# A minibinder on the strands and loops of a dirigent protein

The binder covered a surface made of β-strands and neighbouring loops on a dirigent protein from Chloridoideae. This surface offered backbone groups for strand pairing, flanked by a mixture of polar and hydrophobic side chains.

Target sequence: MHLYLNQVASGTNPNPNQLVLLRPSDGLLGVTAVNDWSITTLPGANNKAVAKAQGLHMKASQTSNNWYLSFNIQFQDASFAGSTLNVMGIFPDNGEWSIIGGTGAFSMAQGIIKHNIIQDSDVQRIYELNIHAFCTNMTSGWVSNYETTCVD

Starting binder, 64 residues: MSDDPDKMTDEEFREWLAEQILRALRRFAAQFDASGSREPMTFNLNAITTRGHYKVQAVFQRLN

This is the structural model for those sequences.
């Protein structure tokens, strides 16, 4: 899947999609935020969300500006509506997030999300997401009509 | 080959997919062997990627 994650910061923005809950005085270890980021088929928060990245992110280093993140990609599109991918990772500028599980159409999913920042402003940050998910199972008998656990 | 993981070539993508298939097959082959099953069993892999949606199937069967 090729999608875009739209982070809309607070400040003068009337509709931010994250909230800082804790901000220690040095702005480092323990900064904690919750997120409800929109995921869209085209870049920008003005596009209809096909999914939401719902969870938390926090600074988990005494010295670096890296963020630990954990969120679910909850799909809202009719094809995967109500199904989730479970994501864990770190926020560097470019990198990889882990798909550690899923639900519904993505039950028993594993994989990776390659992410890149394609726009970074005072108001909005946009990540390009390249999502590679898979699931496996074993069923009795020969190849025939059967239900799949990742996508159909 | 590209060192940028977000810009996979067709060859890099095929290699990545093949690796995921092989890892899963090794696990399920061990499970099939340990099961002692006299019935055939079908391995199923479903993948969603930037280059498409793939289904891979293989049958494990004892011939003796």
């Amino acid at each position: 899947m090729h999608l875009y994650l739209n982070q809309v910061a607070s400040g003068t923005n009337p509709n931010p999609n994250q909230l800082v809950l804790l901000r220690p005085s040095d702005g480092l270890l323990g900064v904690t935020a919750v997120n409800d980021w929109s995921i869209t088929t085209l870049p920008g928060a003005n596009n209809k969300a096909v999914a939401k990245a719902q969870g938390l992110h926090m600074k988990a280093s005494q010295t670096s500006n890296n963020w630990y993140l954990s969120f679910n990609i909850q799909f809202q599109d009719a094809s995967f509506a109500g199904s989730t991918l479970n994501v864990m990772g770190i926020f560097p500028d470019n990198g990889e997030w882990s798909i550690i599980g899923g639900t519904g159409a993505f039950s028993m999913a594993q994989g990776i999300i390659k992410h890149n920042i394609i726009q970074d402003s005072d108001v909005q940050r946009i990540y390009e997401l390249n999502i590679h998910a898979f699931c496996t199972n074993m069923t009795s008998g020969w190849v025939s009509n059967y239900e799949t656990t990742c996508v159909d | 080959m590209s060192d940028d993981p977000d810009k996979m070539t067709d060859e890099e993508f095929r290699e990545w997919l093949a690796e995921q298939i092989l890892r899963a097959l090794r696990r399920f082959a061990a499970q099939f062997d340990a099961s002692g099953s006299r019935e055939p069993m079908t391995f199923n892999l479903n993948a969603i990627t930037t280059r498409g949606h793939y289904k891979v199937q293989a049958v494990f069967q004892r011939l003796n």

All structures and effects on binding were computed, and none was measured.

In the starting design, binder strand 1 paired with the target backbone from A133 to G141. Binder helix 1 lay over target side chains including H132, F134, T136 and M138, while binder strand 2 reached target W142 and V143. Each step made substitutions in the binder, starting from the running best, and was compared with that design.

## Helix 1 and strand 2

For step 1, consider F28→M + V59→I. Relative to the running best, predicted affinity was lowered sharply. Binder F28, in helix 1, had rested against target T136, N137 and M138, and binder V59, in strand 2, against target W142. The variant could not be placed reliably on the target, so its contacts were unknown and neither substitution could be singled out. The starting design was kept.

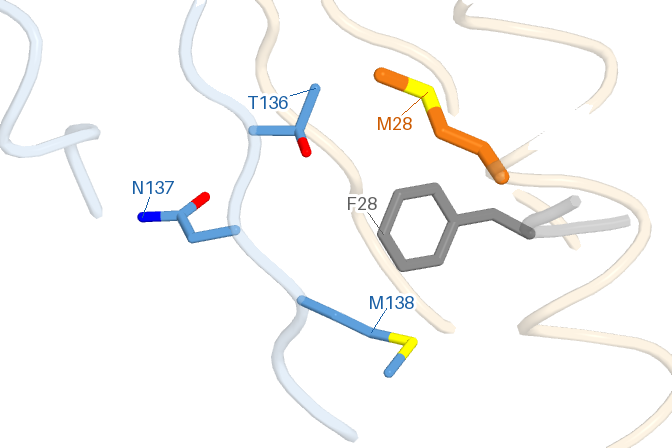
Binder F28→M beside target T136, N137 and M138, with the old side chain gray, the new one orange and target residues blue. The close-ups each come from a single predicted structure, whose polar contacts are dashed; the description keeps to bonds found in a majority of the models.

What happened to predicted binding with Q57→L, in step 2, was that it went down. Binder Q57, in strand 2, had touched target V143. Leucine might seem a natural partner for valine, but no dependable binding arrangement emerged, and it was dropped. Perhaps this position needed glutamine's neutral, polar tip.

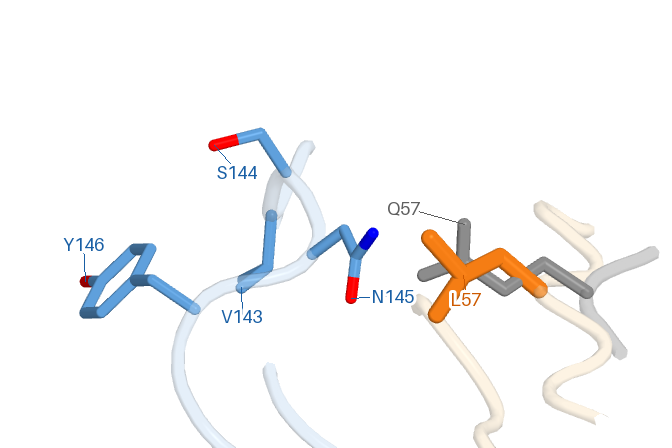
Binder Q57→L near target V143, S144, N145 and Y146.

With F28→N in step 3, the binder's modelled affinity fell steeply. The variant had no trustworthy position on the target and was discarded. Because the substitution came alone, it showed that position 28 mattered: a small polar amide probably could not replace the broad ring that had covered target T136 through M138.

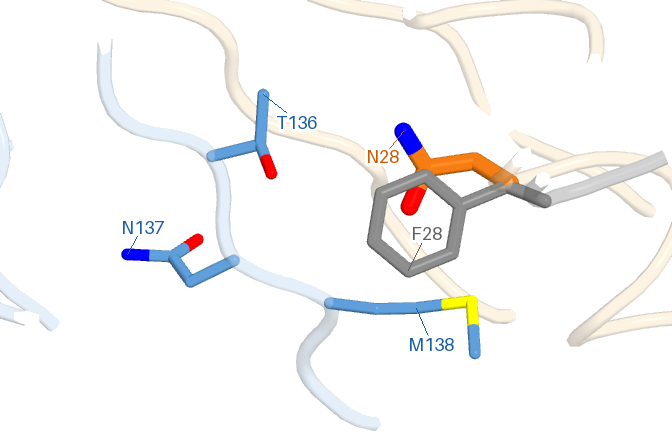
Binder F28→N facing target T136, N137 and M138.

Due to F28→M + Q57→D in step 4, the predicted interaction was severely undermined. The pair removed the ring over target T136 and M138 and put a short, charged side chain where glutamine had met target V143. The new contacts could not be established, and the starting design stayed. Both variants carrying M28 had now fared badly, suggesting that a flexible chain was a poor substitute for the ring, although methionine was never tried alone.

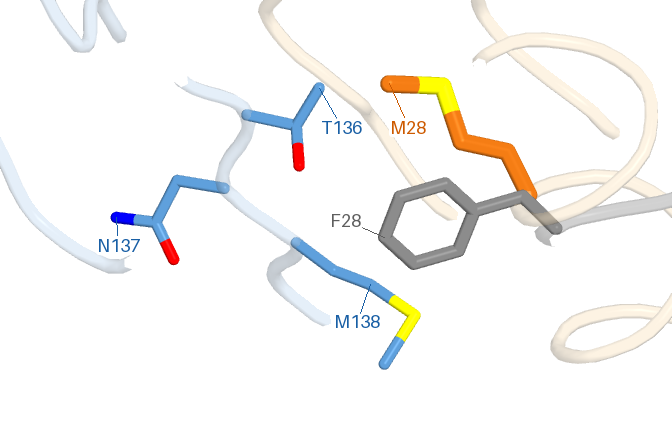
Binder F28→M alongside target T136, N137 and M138.

In step 5, the A24→I variant's affinity, as computed, seemed higher than that of the running best. Binder A24, in helix 1, had touched target T136, whereas isoleucine reached target Q110 and F134. The larger hydrophobic side chain plausibly filled the space beneath the helix better. Binder D4 also gained contact with target K114, and binder P5 with target I112 and H132.

Some contacts disappeared: binder W16 left target I112, binder F28 left target N137, and binder N44 lost its hydrogen bond to target T139. A24→I was carried forward.

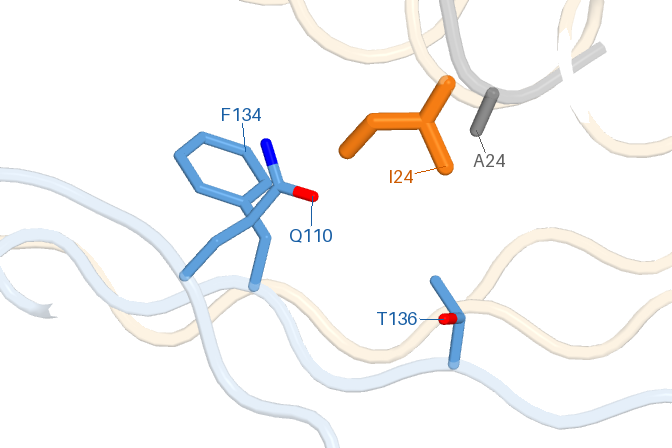
Binder A24→I among target Q110, F134 and T136.

## Strand 1 and its flanking contacts

For step 6, consider N44→S + Q61→M. Expected affinity was lowered relative to the running best. In strand 1, serine preserved the backbone pairing with target N137 but lost asparagine's side-chain hydrogen bond to it, possibly for lack of reach. Binder loop position 61 still met target W142. Binder P40 also lost its packing against target G141, and binder T42 its backbone pairing with that glycine. Neither substitution was kept.

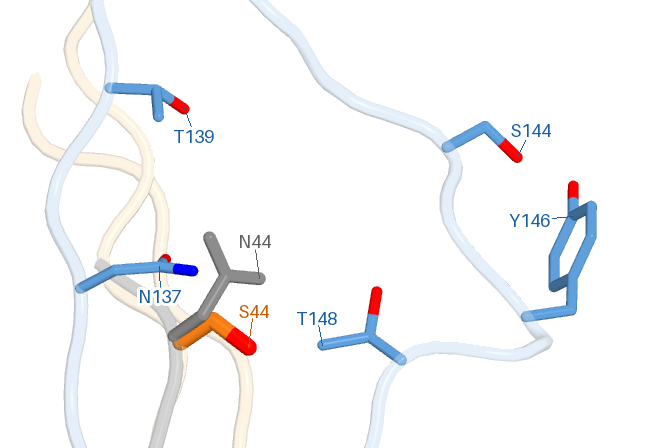
Binder N44→S near target N137, T139, Y146 and T148.

In step 7, what happened with D4→L + F43→N was that modelled binding went far down. Binder D4, in the N-terminal loop, had lain against target K114, and binder F43, in strand 1, against target T136. Removing an acid beside a lysine or a hydrophobic group from the strand could each have been costly, but no reliable complex was available to inspect. The pair was rejected.

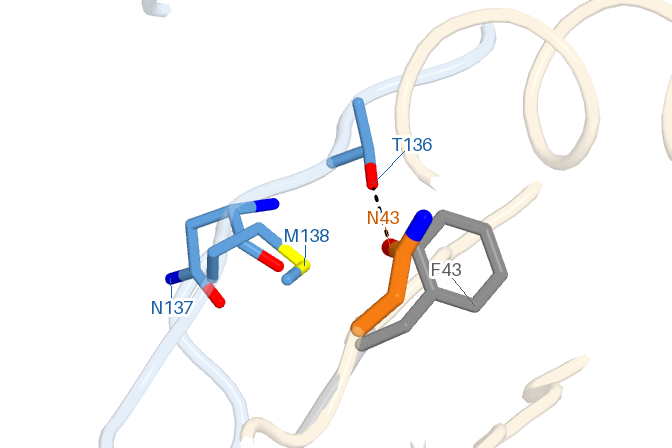
Binder F43→N beside target T136, N137 and M138.

With R27→Q in step 8, predicted affinity stayed about where it was. In the running best, binder R27 on helix 1 formed a hydrogen bond with target Q110. Glutamine did the same, suggesting that the positive charge was dispensable. Binder R23 gained a hydrogen bond to target Q110, and binder N44 a contact with target T148, without clear benefit. R27 was retained.

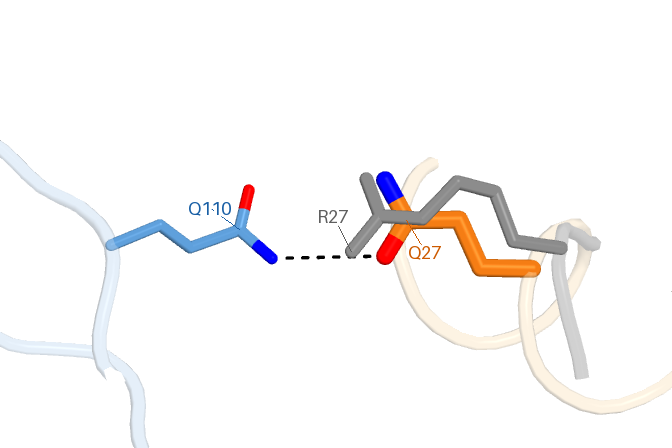
Binder R27→Q opposite target Q110.

Due to D6→E + F43→E in step 9, the computed interaction was badly undermined. Binder loop residue D6 had touched target N130 and hydrogen-bonded to target H132, while binder F43 had covered target T136. The variant's placement was too uncertain to interpret, and it was set aside. Together with step 7, this hinted that position 43 disfavored polar side chains, though each step also changed the N-terminal loop.

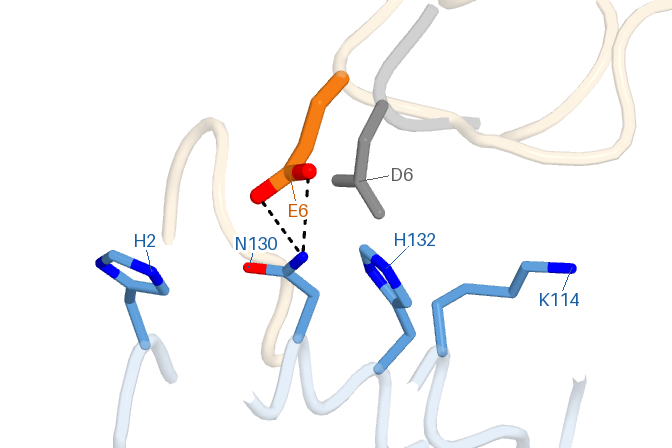
Binder D6→E among target H2, K114, N130 and H132.

Seemingly, the N46→A + T49→V variant of step 10 had a lower predicted affinity than the running best. Both positions lay in strand 1. Alanine kept the backbone pairing with target C135 and the contact with target C150, but lost asparagine's hydrogen bond to the backbone of target T149. Valine rested on target H132 and F134, without the backbone bond that binder T49 had made to target M1. The new packing apparently did not repay the lost hydrogen bonding, and the pair was dropped.

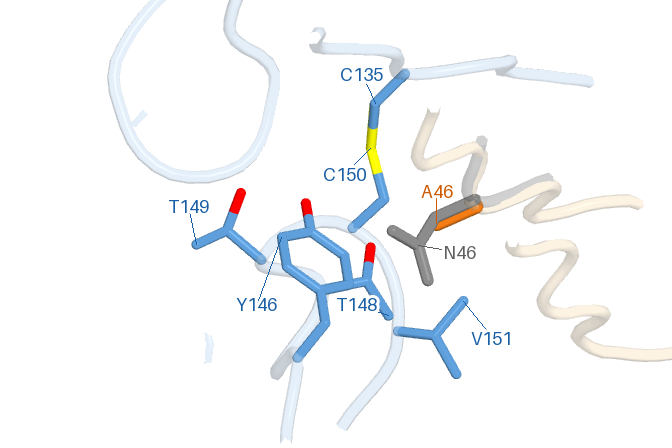
Binder N46→A near target C135, T149 and C150.

For step 11, consider P40→N + A47→P. Against the running best, modelled affinity was greatly lowered. Binder loop residue P40 had bonded to target G141 through the backbone and leaned on G141 and W142, while binder A47 had touched target F134. Proline lacks a backbone NH and could have distorted strand 1, but losing the rigid loop proline might also have mattered. No credible bound structure resulted, and neither change was kept.

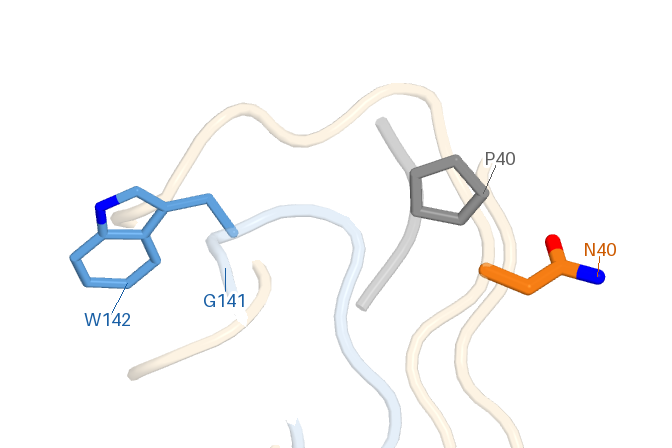
Binder P40→N next to target G141 and W142.

## Helix 1 and strand 1 around target T136

What happened to predicted binding with F28→Y + F43→L, in step 12, was that it went up. Tyrosine preserved the ring's packing against target T136 and M138 and added a hydrogen bond to T136. Leucine kept position 43 hydrophobic, touching target M138 as well as T136. Meanwhile, binder T42 lost its bond to the backbone of target V143, and binder F60 its contact with target M138. Both substitutions were carried forward, their separate contributions unknown.

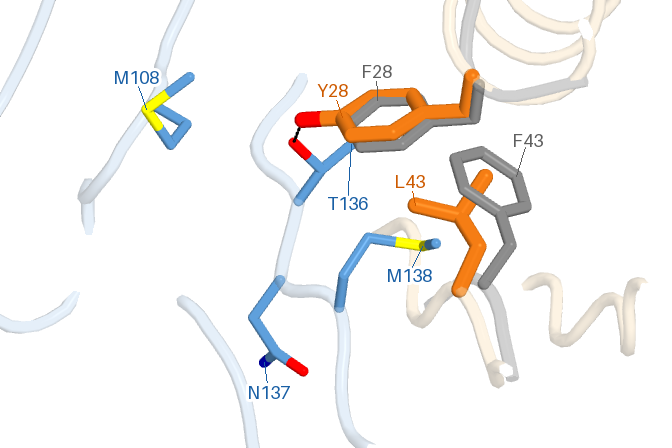
Binder F28→Y + F43→L around target M108, T136, N137 and M138.

With R27→Q + L45→M in step 13, expected affinity fell. Glutamine now only grazed target Q110, where arginine had made a hydrogen bond. Methionine, like leucine before it in strand 1, met target T136, while target M138 lost contact with binder L43 and regained it with binder F60. The earlier tolerance of R27→Q cast suspicion on methionine, but glutamine had kept the hydrogen bond then, so the cause remained open. The running best was unchanged.

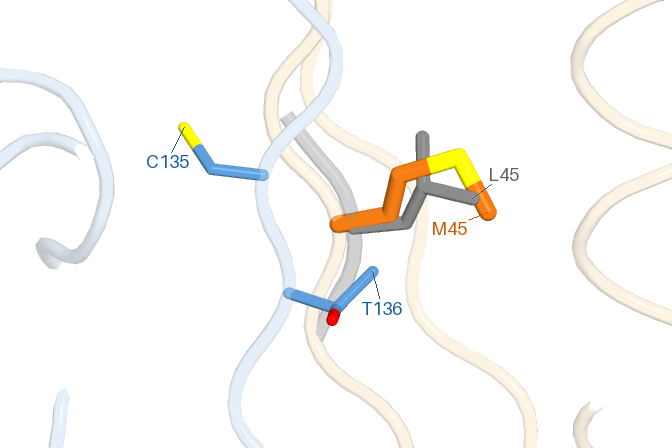
Binder L45→M beside target C135 and T136.

## The rim of the interface and the helix face

Due to D10→E + Q61→V in step 14, the predicted interaction was reinforced. Position 10, in helix 1, had no lasting target contact with either acid, and loop position 61 lay against target W142 before and after. Elsewhere, binder T42 recovered its bond to the backbone of target V143, binder V59 gained contact with V143, and binder F60 returned to target M138. A β-branched valine may have steadied the end of strand 2, although an effect of E10 could not be excluded. Both were carried forward.

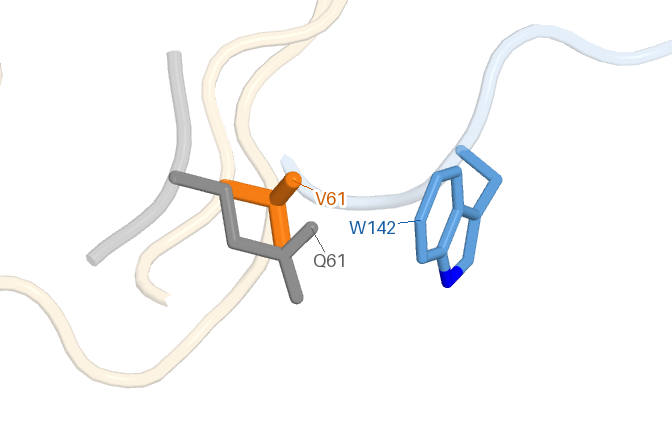
Binder Q61→V next to target W142.

In step 15, the Q20→F + M41→T variant's computed affinity appeared far lower than that of the running best. In helix 1, phenylalanine kept glutamine's contact with target F134 and added target Q110. In strand 1, methionine had stretched along target M138, T139 and S140, whereas threonine reached only M138, which also lost contact with binder F60. Reduced packing there, or crowding by the new ring, could have contributed. The pair was discarded.

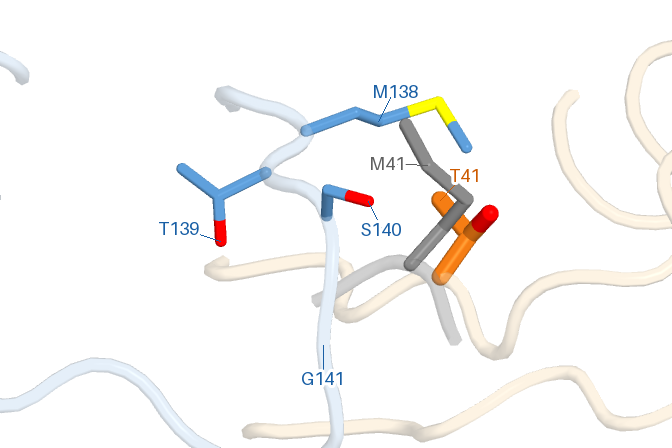
Binder M41→T along target M138, T139, S140 and G141.

For step 16, consider R27→Q + H53→T. Predicted affinity was neither clearly raised nor lowered. Position 53, in strand 2, made no persistent target contact in either form. Glutamine gave up arginine's hydrogen bond and merely brushed target Q110, but binder R23 bonded to Q110 instead, perhaps compensating. The running best was kept.

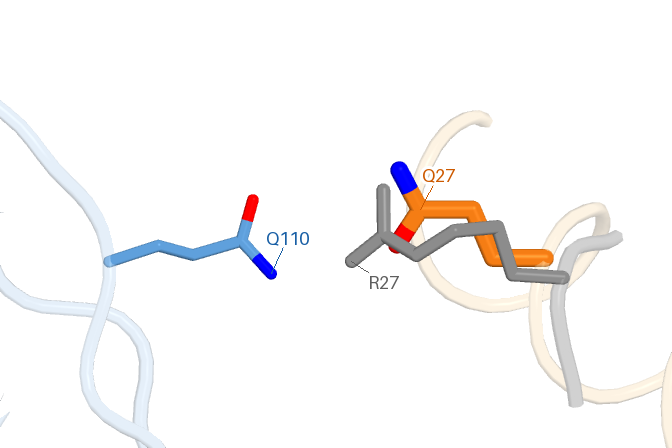
Binder R27→Q near target Q110.

## The whole interface

The best design overall came from step 14 and carried D10→E + A24→I + F28→Y + F43→L + Q61→V. Its predicted binding was far better than that of the starting design, and its interface was modelled with confidence.

Final binder: MSDDPDKMTEEEFREWLAEQILRILRRYAAQFDASGSREPMTLNLNAITTRGHYKVQAVFVRLN

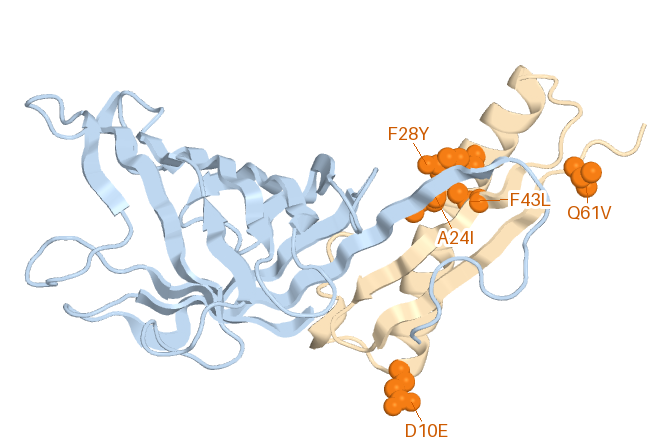
The final complex, with the target pale blue, the binder pale orange and side chains that differ from the start as orange spheres.

The predictions favored a binder built around backbone pairing, with binder P40, T42, N44, N46 and I48 running along target G141 to A133, and binder T49 bonded to target M1. Above that pairing, they favored a substantial aliphatic side chain at binder position 24, against target Q110 and F134, and an aromatic ring at 28, over target T136 and M138. Tyrosine at 28 together with hydrophobic leucine at 43 was the best combination tried. Near target W142 and V143, they favored keeping binder Q57, and valine at 61 in company with E10. Position 27 tolerated glutamine in the variants where binder R23 bonded to target Q110.

The clearest things to avoid were asparagine at binder position 28 and leucine at 57, each tested alone. Paired substitutions argued more tentatively against methionine at 28 or 45, polar residues at 43, proline within strand 1, and shortening binder M41, N44 or N46.